# Tuning a minibinder against a YdhG-like protein

The target is a YdhG-like domain-containing protein from the Rhizobium/Agrobacterium group, possibly a single domain of it: MMDMSGNINEFELYCQGKPPEARESLRPVRQIILDAVPSVSEGRVHFYLVCHFGGGSVAKLHLDAKQQVTITFVTGEDLTDPAKLLKGSSSVRTIKVTSAAVLGKHRDAIGDLLRQSFALISERFDGSENFITLRPDQPSP

The starting design is a 63-residue minibinder: MSEEEFKNAVRDFFFFRRQFFKLVRRIRKSGKPPTEDEKEELKFLLDFMIELLKAIMAYLKSQ

The predicted pose of the binder on its target:
Amino acid sequence: MMDMSGNINEFELYCQGKPPEARESLRPVRQIILDAVPSVSEGRVHFYLVCHFGGGSVAKLHLDAKQQVTITFVTGEDLTDPAKLLKGSSSVRTIKVTSAAVLGKHRDAIGDLLRQSFALISERFDGSENFITLRPDQPSP
Amino acid sequence: MSEEEFKNAVRDFFFFRRQFFKLVRRIRKSGKPPTEDEKEELKFLLDFMIELLKAIMAYLKSQ
């Protein structure tokens, strides 16, 4: 029986104070993330749960202003998205998971996007590192 | 929140700020008003920055 207690504490704290249906909507998406990219850790930043590898964000899981479950990829412009799930035009892309039916239909495609995001992040970040060293002649990420 | 979480929030804030202004510049360069999708994306990026600032402020006040 897999024990996810370290990551479950952050997820449970994120869900604290939210309606019960939000938790039930978030849980299957969280599970898809953890299944697809088991090497990530979870951390809370006020309004989202970041799924990170070292200092790199693989995905952010959150509720939007309409309480819709949202996955946000800071790697988004570099992801190959044949199912056309991603929204946005900057480097950041999002997926709105509006129902269990949407999630079931696109489960495999979402998992593939997560694995691509992890590959990009793990190329740039050491799992033990927490920041990017800035040099005077390079822009911030 | 921890010091590590604070550093990540600051880094995320500047990242989303960068994406926001990239989009603003692209819209201005187009010479057209922003589309409804572009307006929604601007609001999304701005909301992220605002919430990250709230988290950063809370950490600083706790120090």
């Amino acid at each position: 029986m897999m024990d996810m207690s370290g990551n479950i504490n952050e997820f449970e704290l994120y869900c604290q104070g939210k309606p019960p249906e939000a938790r039930e909507s978030l849980r299957p998406v969280r599970q898809i993330i953890l299944d697809a990219v088991p090497s990530v850790s979870e951390g809370r930043v006020h309004f989202y749960l970041v799924c990170h590898f070292g200092g790199g964000s693989v995905a952010k899981l959150h509720l939007d202003a309409k309480q819709q479950v949202t996955i946000t990829f800071v790697t988004g412009e570099d992801l190959t998205d044949p199912a056309k799930l991603l929204k946005g035009s900057s480097s950041v892309r999002t997926i709105k998971v509006t129902s269990a039916a949407v999630l079931g239909k696109h489960r495999d495609a979402i998992g593939d996007l997560l694995r691509q995001s992890f590959a990009l992040i793990s190329e740039r970040f050491d799992g033990s590192e927490n920041f990017i060293t800035l040099r005077p002649d390079q822009p911030s990420p | 929140m921890s010091e590590e979480e604070f550093k990540n929030a600051v880094r995320d804030f500047f990242f989303f700020r960068r994406q926001f202004f990239k989009l603003v510049r692209r819209i201005r360069k187009s010479g057209k008003p922003p589309t409804e999708d572009e307006k929604e994306e601007l609001k999304f990026l701005l909301d992220f920055m605002i919430e990250l600032l709230k988290a950063i402020m809370a950490y600083l006040k706790s120090q």

The binder lays two helices across the target's strands and neighboring loops. In the middle, its Phe15, Phe16, Phe44 and Phe48 cover a surface that includes the target's Phe47, Tyr48, Lys60, Val74 and Val92. To one side, its Gln19, Arg26 and Glu41 hydrogen-bond to a target loop made of Ser89, Ser90 and Ser91.

All structures and effects on binding here are computed estimates, untested by experiment. Each mutant is built on the best design so far, the working design, and compared with it.

## The face of the first helix

What does Asn8Met do near the start of the first helix? This mutant outperforms the starting design in silico. The asparagine has no consistent partner, whereas methionine reaches the target's Val50, and the binder's Leu52 also picks up the target's Phe47. A long, flexible, nonpolar side chain probably suits the valine's greasy surface. Met8 joins the working design.

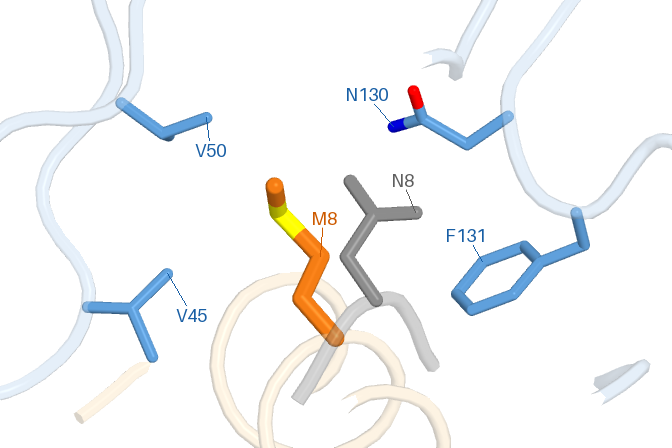
Asn8Met near the target's Val45, Val50 and Phe131, with the old side chain in gray, the new one in orange and target residues in blue. In every panel, a dashed line is a polar contact in that particular model; the text counts only contacts that most of the models share.

How do Arg11Glu, Phe16Lys and Arg18Leu fare together? Predicted binding is sharply reduced, and the model cannot place the binder reliably. Before the swaps, Arg11 hydrogen-bonds to the backbone of the target's Gly55, Phe16 rests against its Lys60, Val74 and Val92, and Arg18 just grazes its Asp137. Reversing one charge and putting another beside valines could both be costly, but their effects can't be separated here.

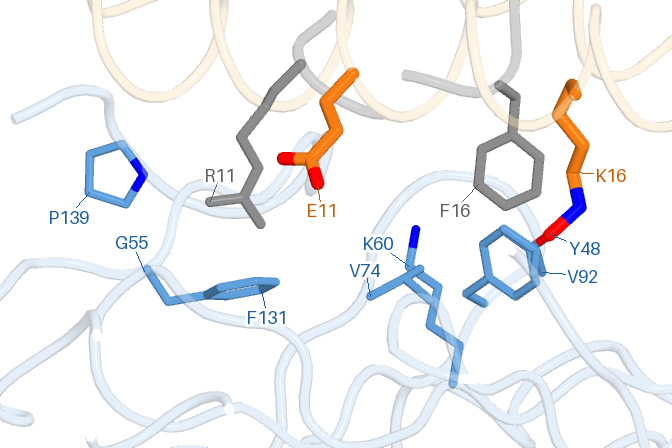
Phe16Lys and Arg11Glu, with the target's Gly55, Lys60, Val74 and Val92.

What about Met8Gln? It is inferior by the score. Glutamine is nearly as long as methionine, but it gives up the target's Val50 and only brushes Gly55 and Ile132. The binder's Leu52 also loses the target's Phe47. Length alone seems insufficient when the tip is polar, so Met8 stays.

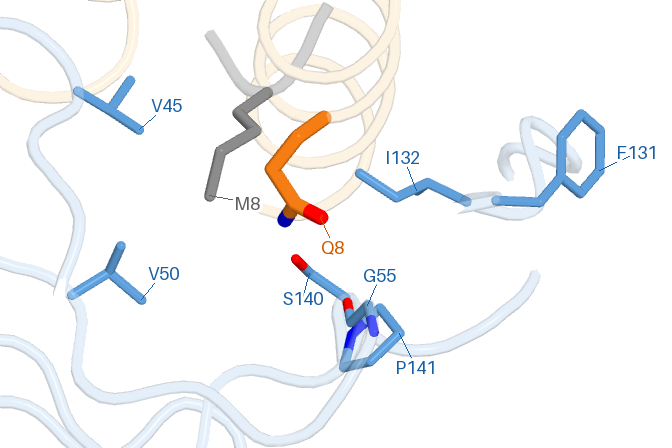
Met8Gln among the target's Val50, Gly55 and Ile132.

What happens with Gln19Leu, farther along the helix? It underperforms badly in silico, with no dependable bound arrangement. The glutamine hydrogen-bonds to both the backbone and side chain of the target's Ser91. Leucine has similar bulk but can form neither bond, which likely leaves the loop's polar groups without a partner.

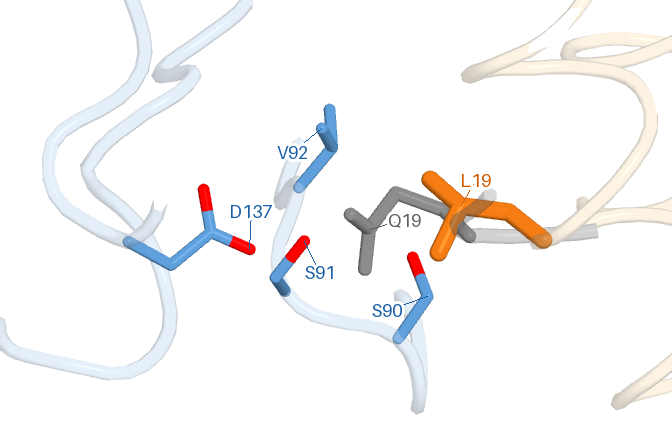
Gln19Leu beside the target's Ser90, Ser91 and Val92.

## The aromatic center and its surroundings

How does the binder respond to Glu4Ile, Phe16Lys and Phe48Gln at once? Predicted binding falls steeply, and the binder's placement becomes uncertain. Glu4 only skims the target's Phe131, but both rings are central: Phe16 covers the target's Lys60, Val74 and Val92, and Phe48, on the second helix, meets its Phe47, Tyr48, Lys60 and His62. Making both positions polar plausibly dismantles the hydrophobic core, though no single swap can be blamed.

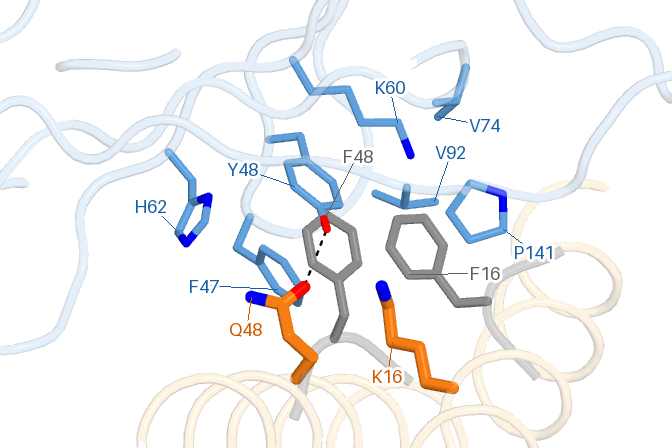
Phe48Gln and Phe16Lys, with the target's Phe47, Tyr48, Lys60, His62, Val74 and Val92.

What does Met8Ala change? This mutant underperforms the working design in silico. Alanine lies against the target's Phe131 and Ile132 but no longer reaches Val50. Meanwhile the binder's Phe16 loses the target's Val74, and its Gln19 sits less snugly against Ser91. Taken with the glutamine result, this suggests that position 8 needs both reach and nonpolar character.

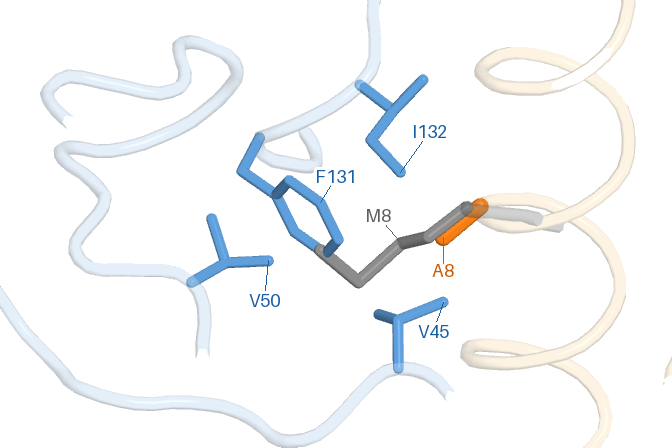
Met8Ala near the target's Val50, Phe131 and Ile132.

What comes of adding a hydroxyl with Phe16Tyr? Predicted binding is reduced. Tyrosine keeps the target's Val92 but loses Lys60 and Val74, and the whole binder shifts. Its first helix gains contacts with the target's Ile132 and Leu134, while its Phe48 slips off Lys60. The hydroxyl may be hard to accommodate in a spot that fits the plain ring.

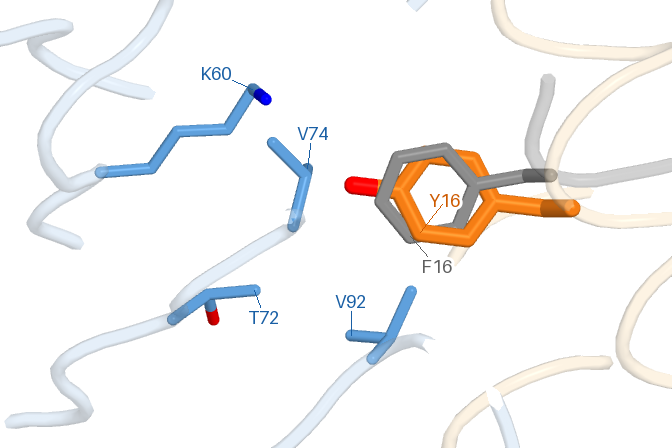
Phe16Tyr with the target's Lys60, Val74 and Val92.

Does Glu5Asn make a difference? Predicted binding is essentially unchanged. The glutamate leans on the target's Arg44 but also sits near the like charge of its Glu10. Asparagine removes that repulsion and hydrogen-bonds to the Arg44 backbone. Elsewhere, the binder's Phe15 gains the target's Pro141, while its Phe16 and Ala55 lose the target's Lys60 and His46. Gains and losses may simply cancel, and Glu5 is retained.

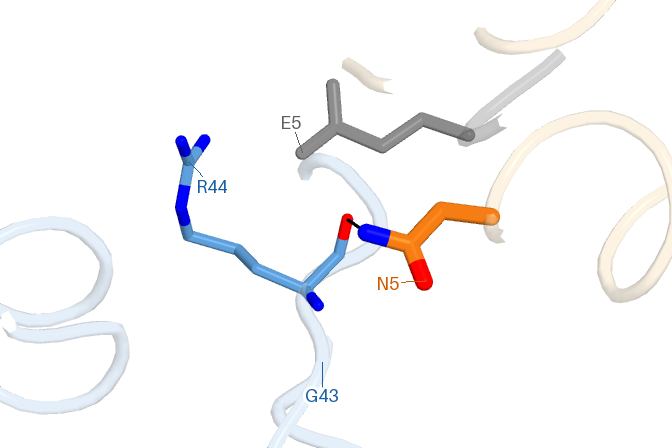
Glu5Asn next to the target's Gly43 and Arg44.

And the combination of Arg11Gln, Arg18Gln and Gln19His? It is inferior by the score. Gln11 gives up the hydrogen bond to the target's Gly55 for glancing contacts, and Gln18 has no lasting partner. His19 lies against the target's Ser90 and Ser91 without glutamine's hydrogen bonds, and the binder's Glu41 loses its bonds to Ser90. The binder's Glu51 does gain a bond to the target's His46. A thinner polar network is a plausible cause, but the swaps' shares are unknown.

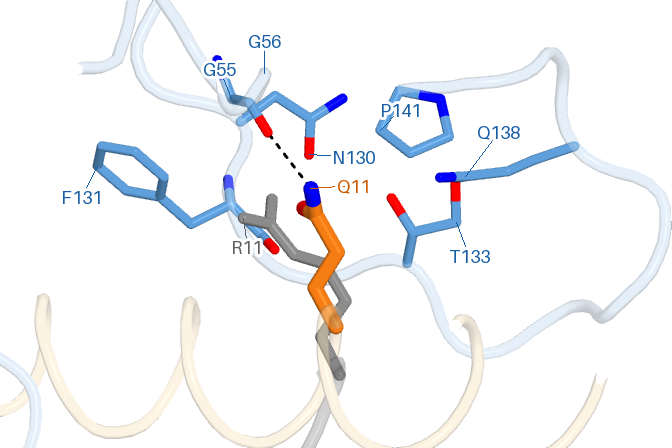
Arg11Gln near the target's Gly55, Phe131 and Thr133.

How does a larger ring do, in Phe16Trp? Tryptophan underperforms phenylalanine in silico. Like tyrosine, it keeps only the target's Val92 and shifts the binder. The salt bridge from the binder's Asp12 to the target's Lys60 breaks, although another forms between the binder's Lys22 and the target's Glu77. Both larger rings apparently exceed the room available, so Phe16 remains.

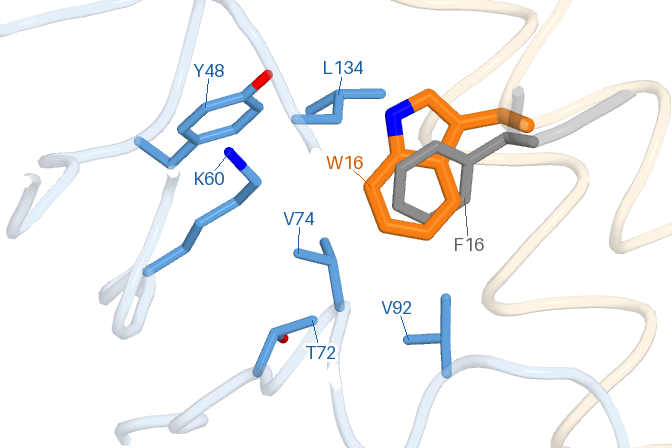
Phe16Trp with the target's Lys60, Val74 and Val92.

## The serine loop and the rim of the site

What does Glu41Tyr do on the second helix? Predicted binding is greatly reduced, and no trustworthy complex emerges. The glutamate nestles against the target's Gly88 and Ser89 and hydrogen-bonds to the backbones and side chains of Ser89 and Ser90. A compact carboxylate can accept several such bonds at once, which a bulky ring with one hydroxyl probably cannot match.

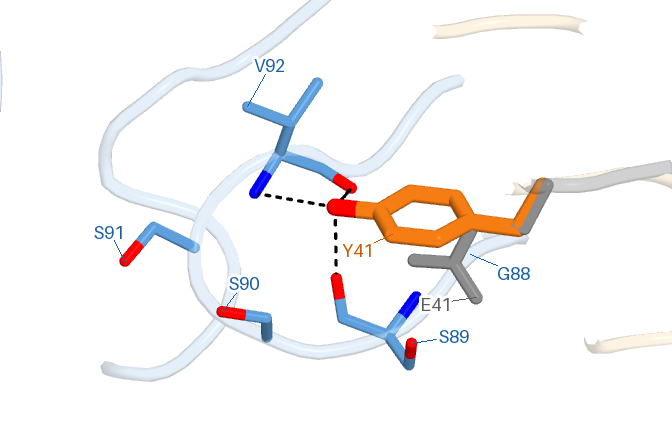
Glu41Tyr at the target's Gly88, Ser89 and Ser90.

What follows from Glu4Lys, Lys7Arg and Glu51Asn together? The mutant is superior by the score. Lys4 settles against the target's Phe131, which the glutamate hardly reached, and Arg7 joins it there, where the old lysine had no regular partner. Asn51 keeps the contact with the target's Phe47. The binder's Phe16 loses the target's Val74, and its Gln19 loosens against Ser91.

Long, positively charged side chains can lie favorably along an aromatic ring, which may help, but the gain belongs to the set. All three swaps enter the working design.

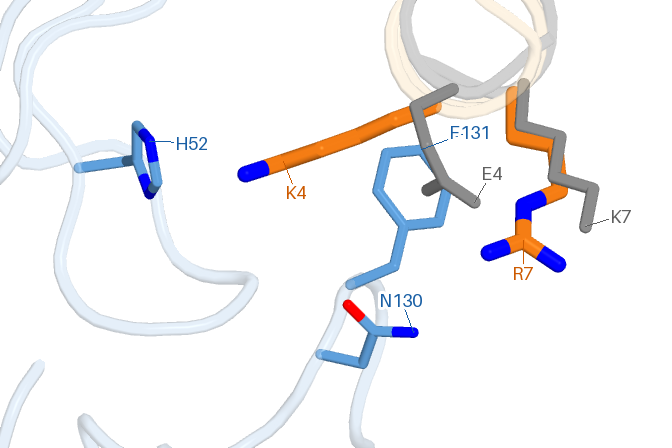
Glu4Lys and Lys7Arg around the target's Phe131, with His52 and Asn130.

How does Leu45Tyr turn out? Predicted binding is reduced. The leucine makes no steady contact, whereas tyrosine hydrogen-bonds to the target's Ser90 and touches Val92, and the binder's Phe44 gains the target's Thr72. However, the binder's Phe16 loses Val92 and its Ala55 loses the target's His46. The new ring may be displacing a more valuable contact, so Leu45 is kept.

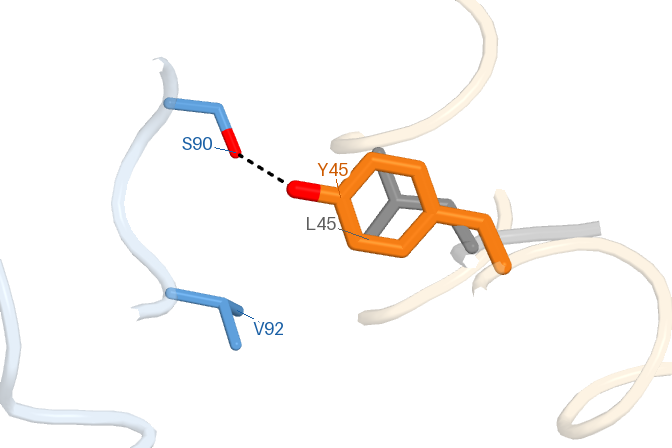
Leu45Tyr beside the target's Ser90 and Val92.

What about a small side chain, with Phe16Ser? This mutant is far inferior by the score, and the model finds no convincing way to dock it. In the working design, the ring covers the target's Lys60 and Val92. Serine is short and polar, and would leave that surface largely bare. With the tyrosine and tryptophan results, this points to a site closely matched to phenylalanine.

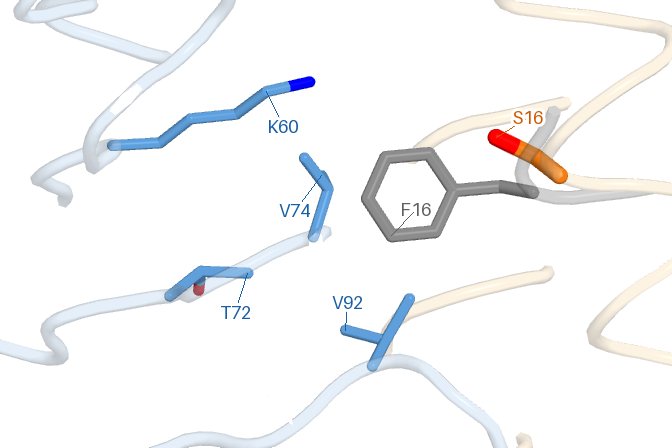
Phe16Ser with the target's Lys60, Val74 and Val92.

What happens when Glu41Arg reverses a charge? Predicted binding drops drastically, again without a reliable placement. The glutamate accepts hydrogen bonds from the target's Ser89 and Ser90, while arginine is longer and acts as a donor. Since tyrosine also fares so poorly, the loop seems to call for a compact acceptor.

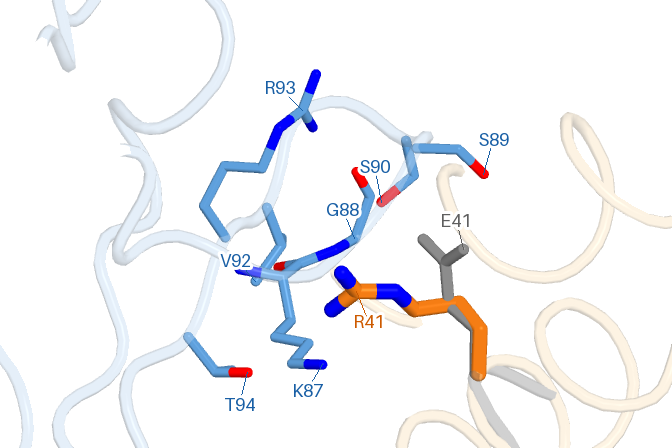
Glu41Arg, laid onto the earlier design's pose, at the target's Gly88, Ser89 and Ser90.

## The binder's N-terminal end

Does Arg7Ser matter? The mutant performs about the same in silico. Arginine lies against the target's Phe131, while serine makes only fleeting contact with Phe131 and Ile132. That arginine contact therefore appears dispensable, hinting that the earlier triple swap owes more to position 4 or 51. Arg7 stays in the working design.

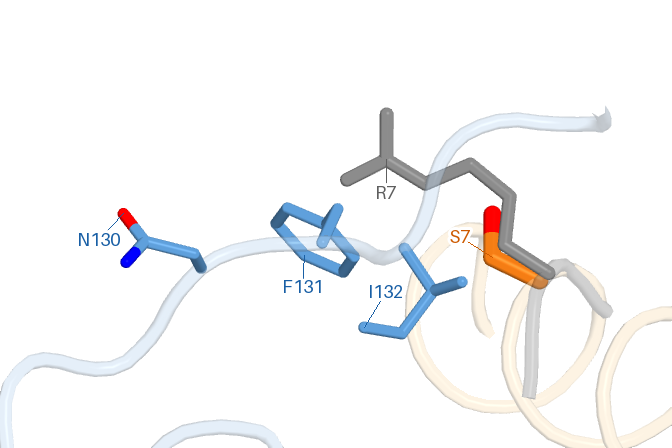
Arg7Ser near the target's Phe131 and Ile132.

What does Glu5Tyr bring? Predicted binding is improved. Instead of leaning on the target's Arg44 near its Glu10, the side chain now spreads over Gly43, Val45, Val50 and His52 and hydrogen-bonds to His52. The binder's Met1 gains the target's Val45 and its Met8 gains His52 and Gly55, although its Phe16 loses Lys60. Removing the charge with asparagine made little difference, so the benefit probably comes from the ring's coverage and its hydrogen bond. Tyr5 is carried forward.

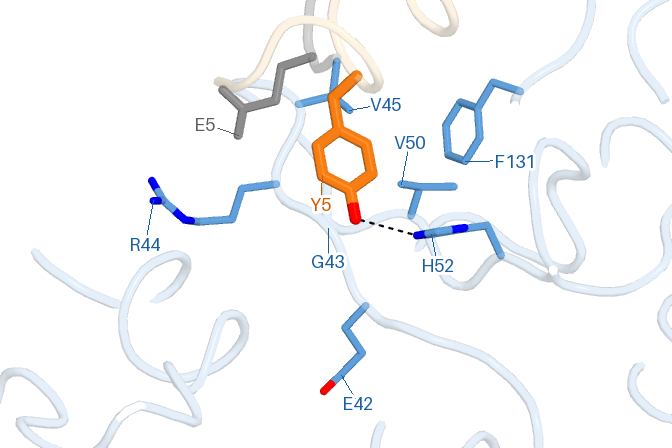
Glu5Tyr with the target's Gly43, Val45, Val50 and His52.

## What this target wants

The best design overall carries Glu4Lys, Glu5Tyr, Lys7Arg, Asn8Met and Glu51Asn. It far outperforms the starting design in silico, and its interface is modeled with confidence.

Its sequence is: MSEKYFRMAVRDFFFFRRQFFKLVRRIRKSGKPPTEDEKEELKFLLDFMINLLKAIMAYLKSQ

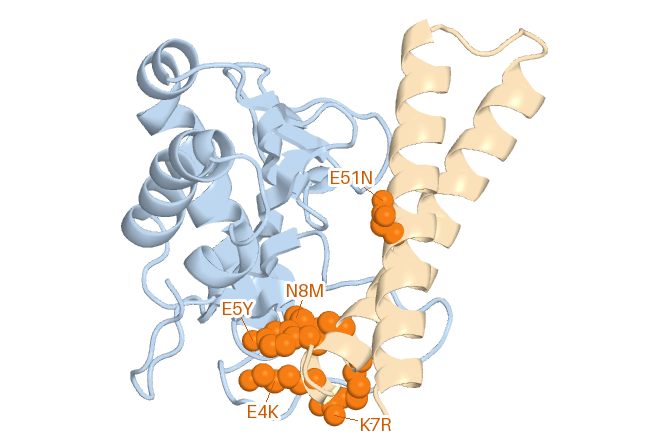
The final complex, with the target in pale blue, the binder in pale orange and side chains that differ from the start as orange spheres.

The predictions favor an aromatic center with a polar anchor on one side and a nonpolar extension on the other. In the center, binder position 16 prefers phenylalanine against the target's Val74 and Val92. The binder's Phe15 and Phe44 (never varied) and Phe48 (varied only in combination) complete that core, and its Asp12 pairs with the target's Lys60.

At the target's serine loop, the models favor glutamine at binder position 19 and glutamate at 41, both supplying hydrogen bonds. Around the target's Val50 and His52, they favor tyrosine at binder position 5 and a long nonpolar side chain, methionine, at 8. The binder's Lys4 meets the target's Phe131 and Glu129 in the final model, though its separate contribution is untested, and position 7 tolerates serine as well as arginine.

The predictions argue against enlarging Phe16 or making it polar, shortening Met8 or giving it a polar tip, and stripping hydrogen-bond partners from the serine loop. They also discourage tyrosine at binder position 45, where new contacts come at the expense of existing ones.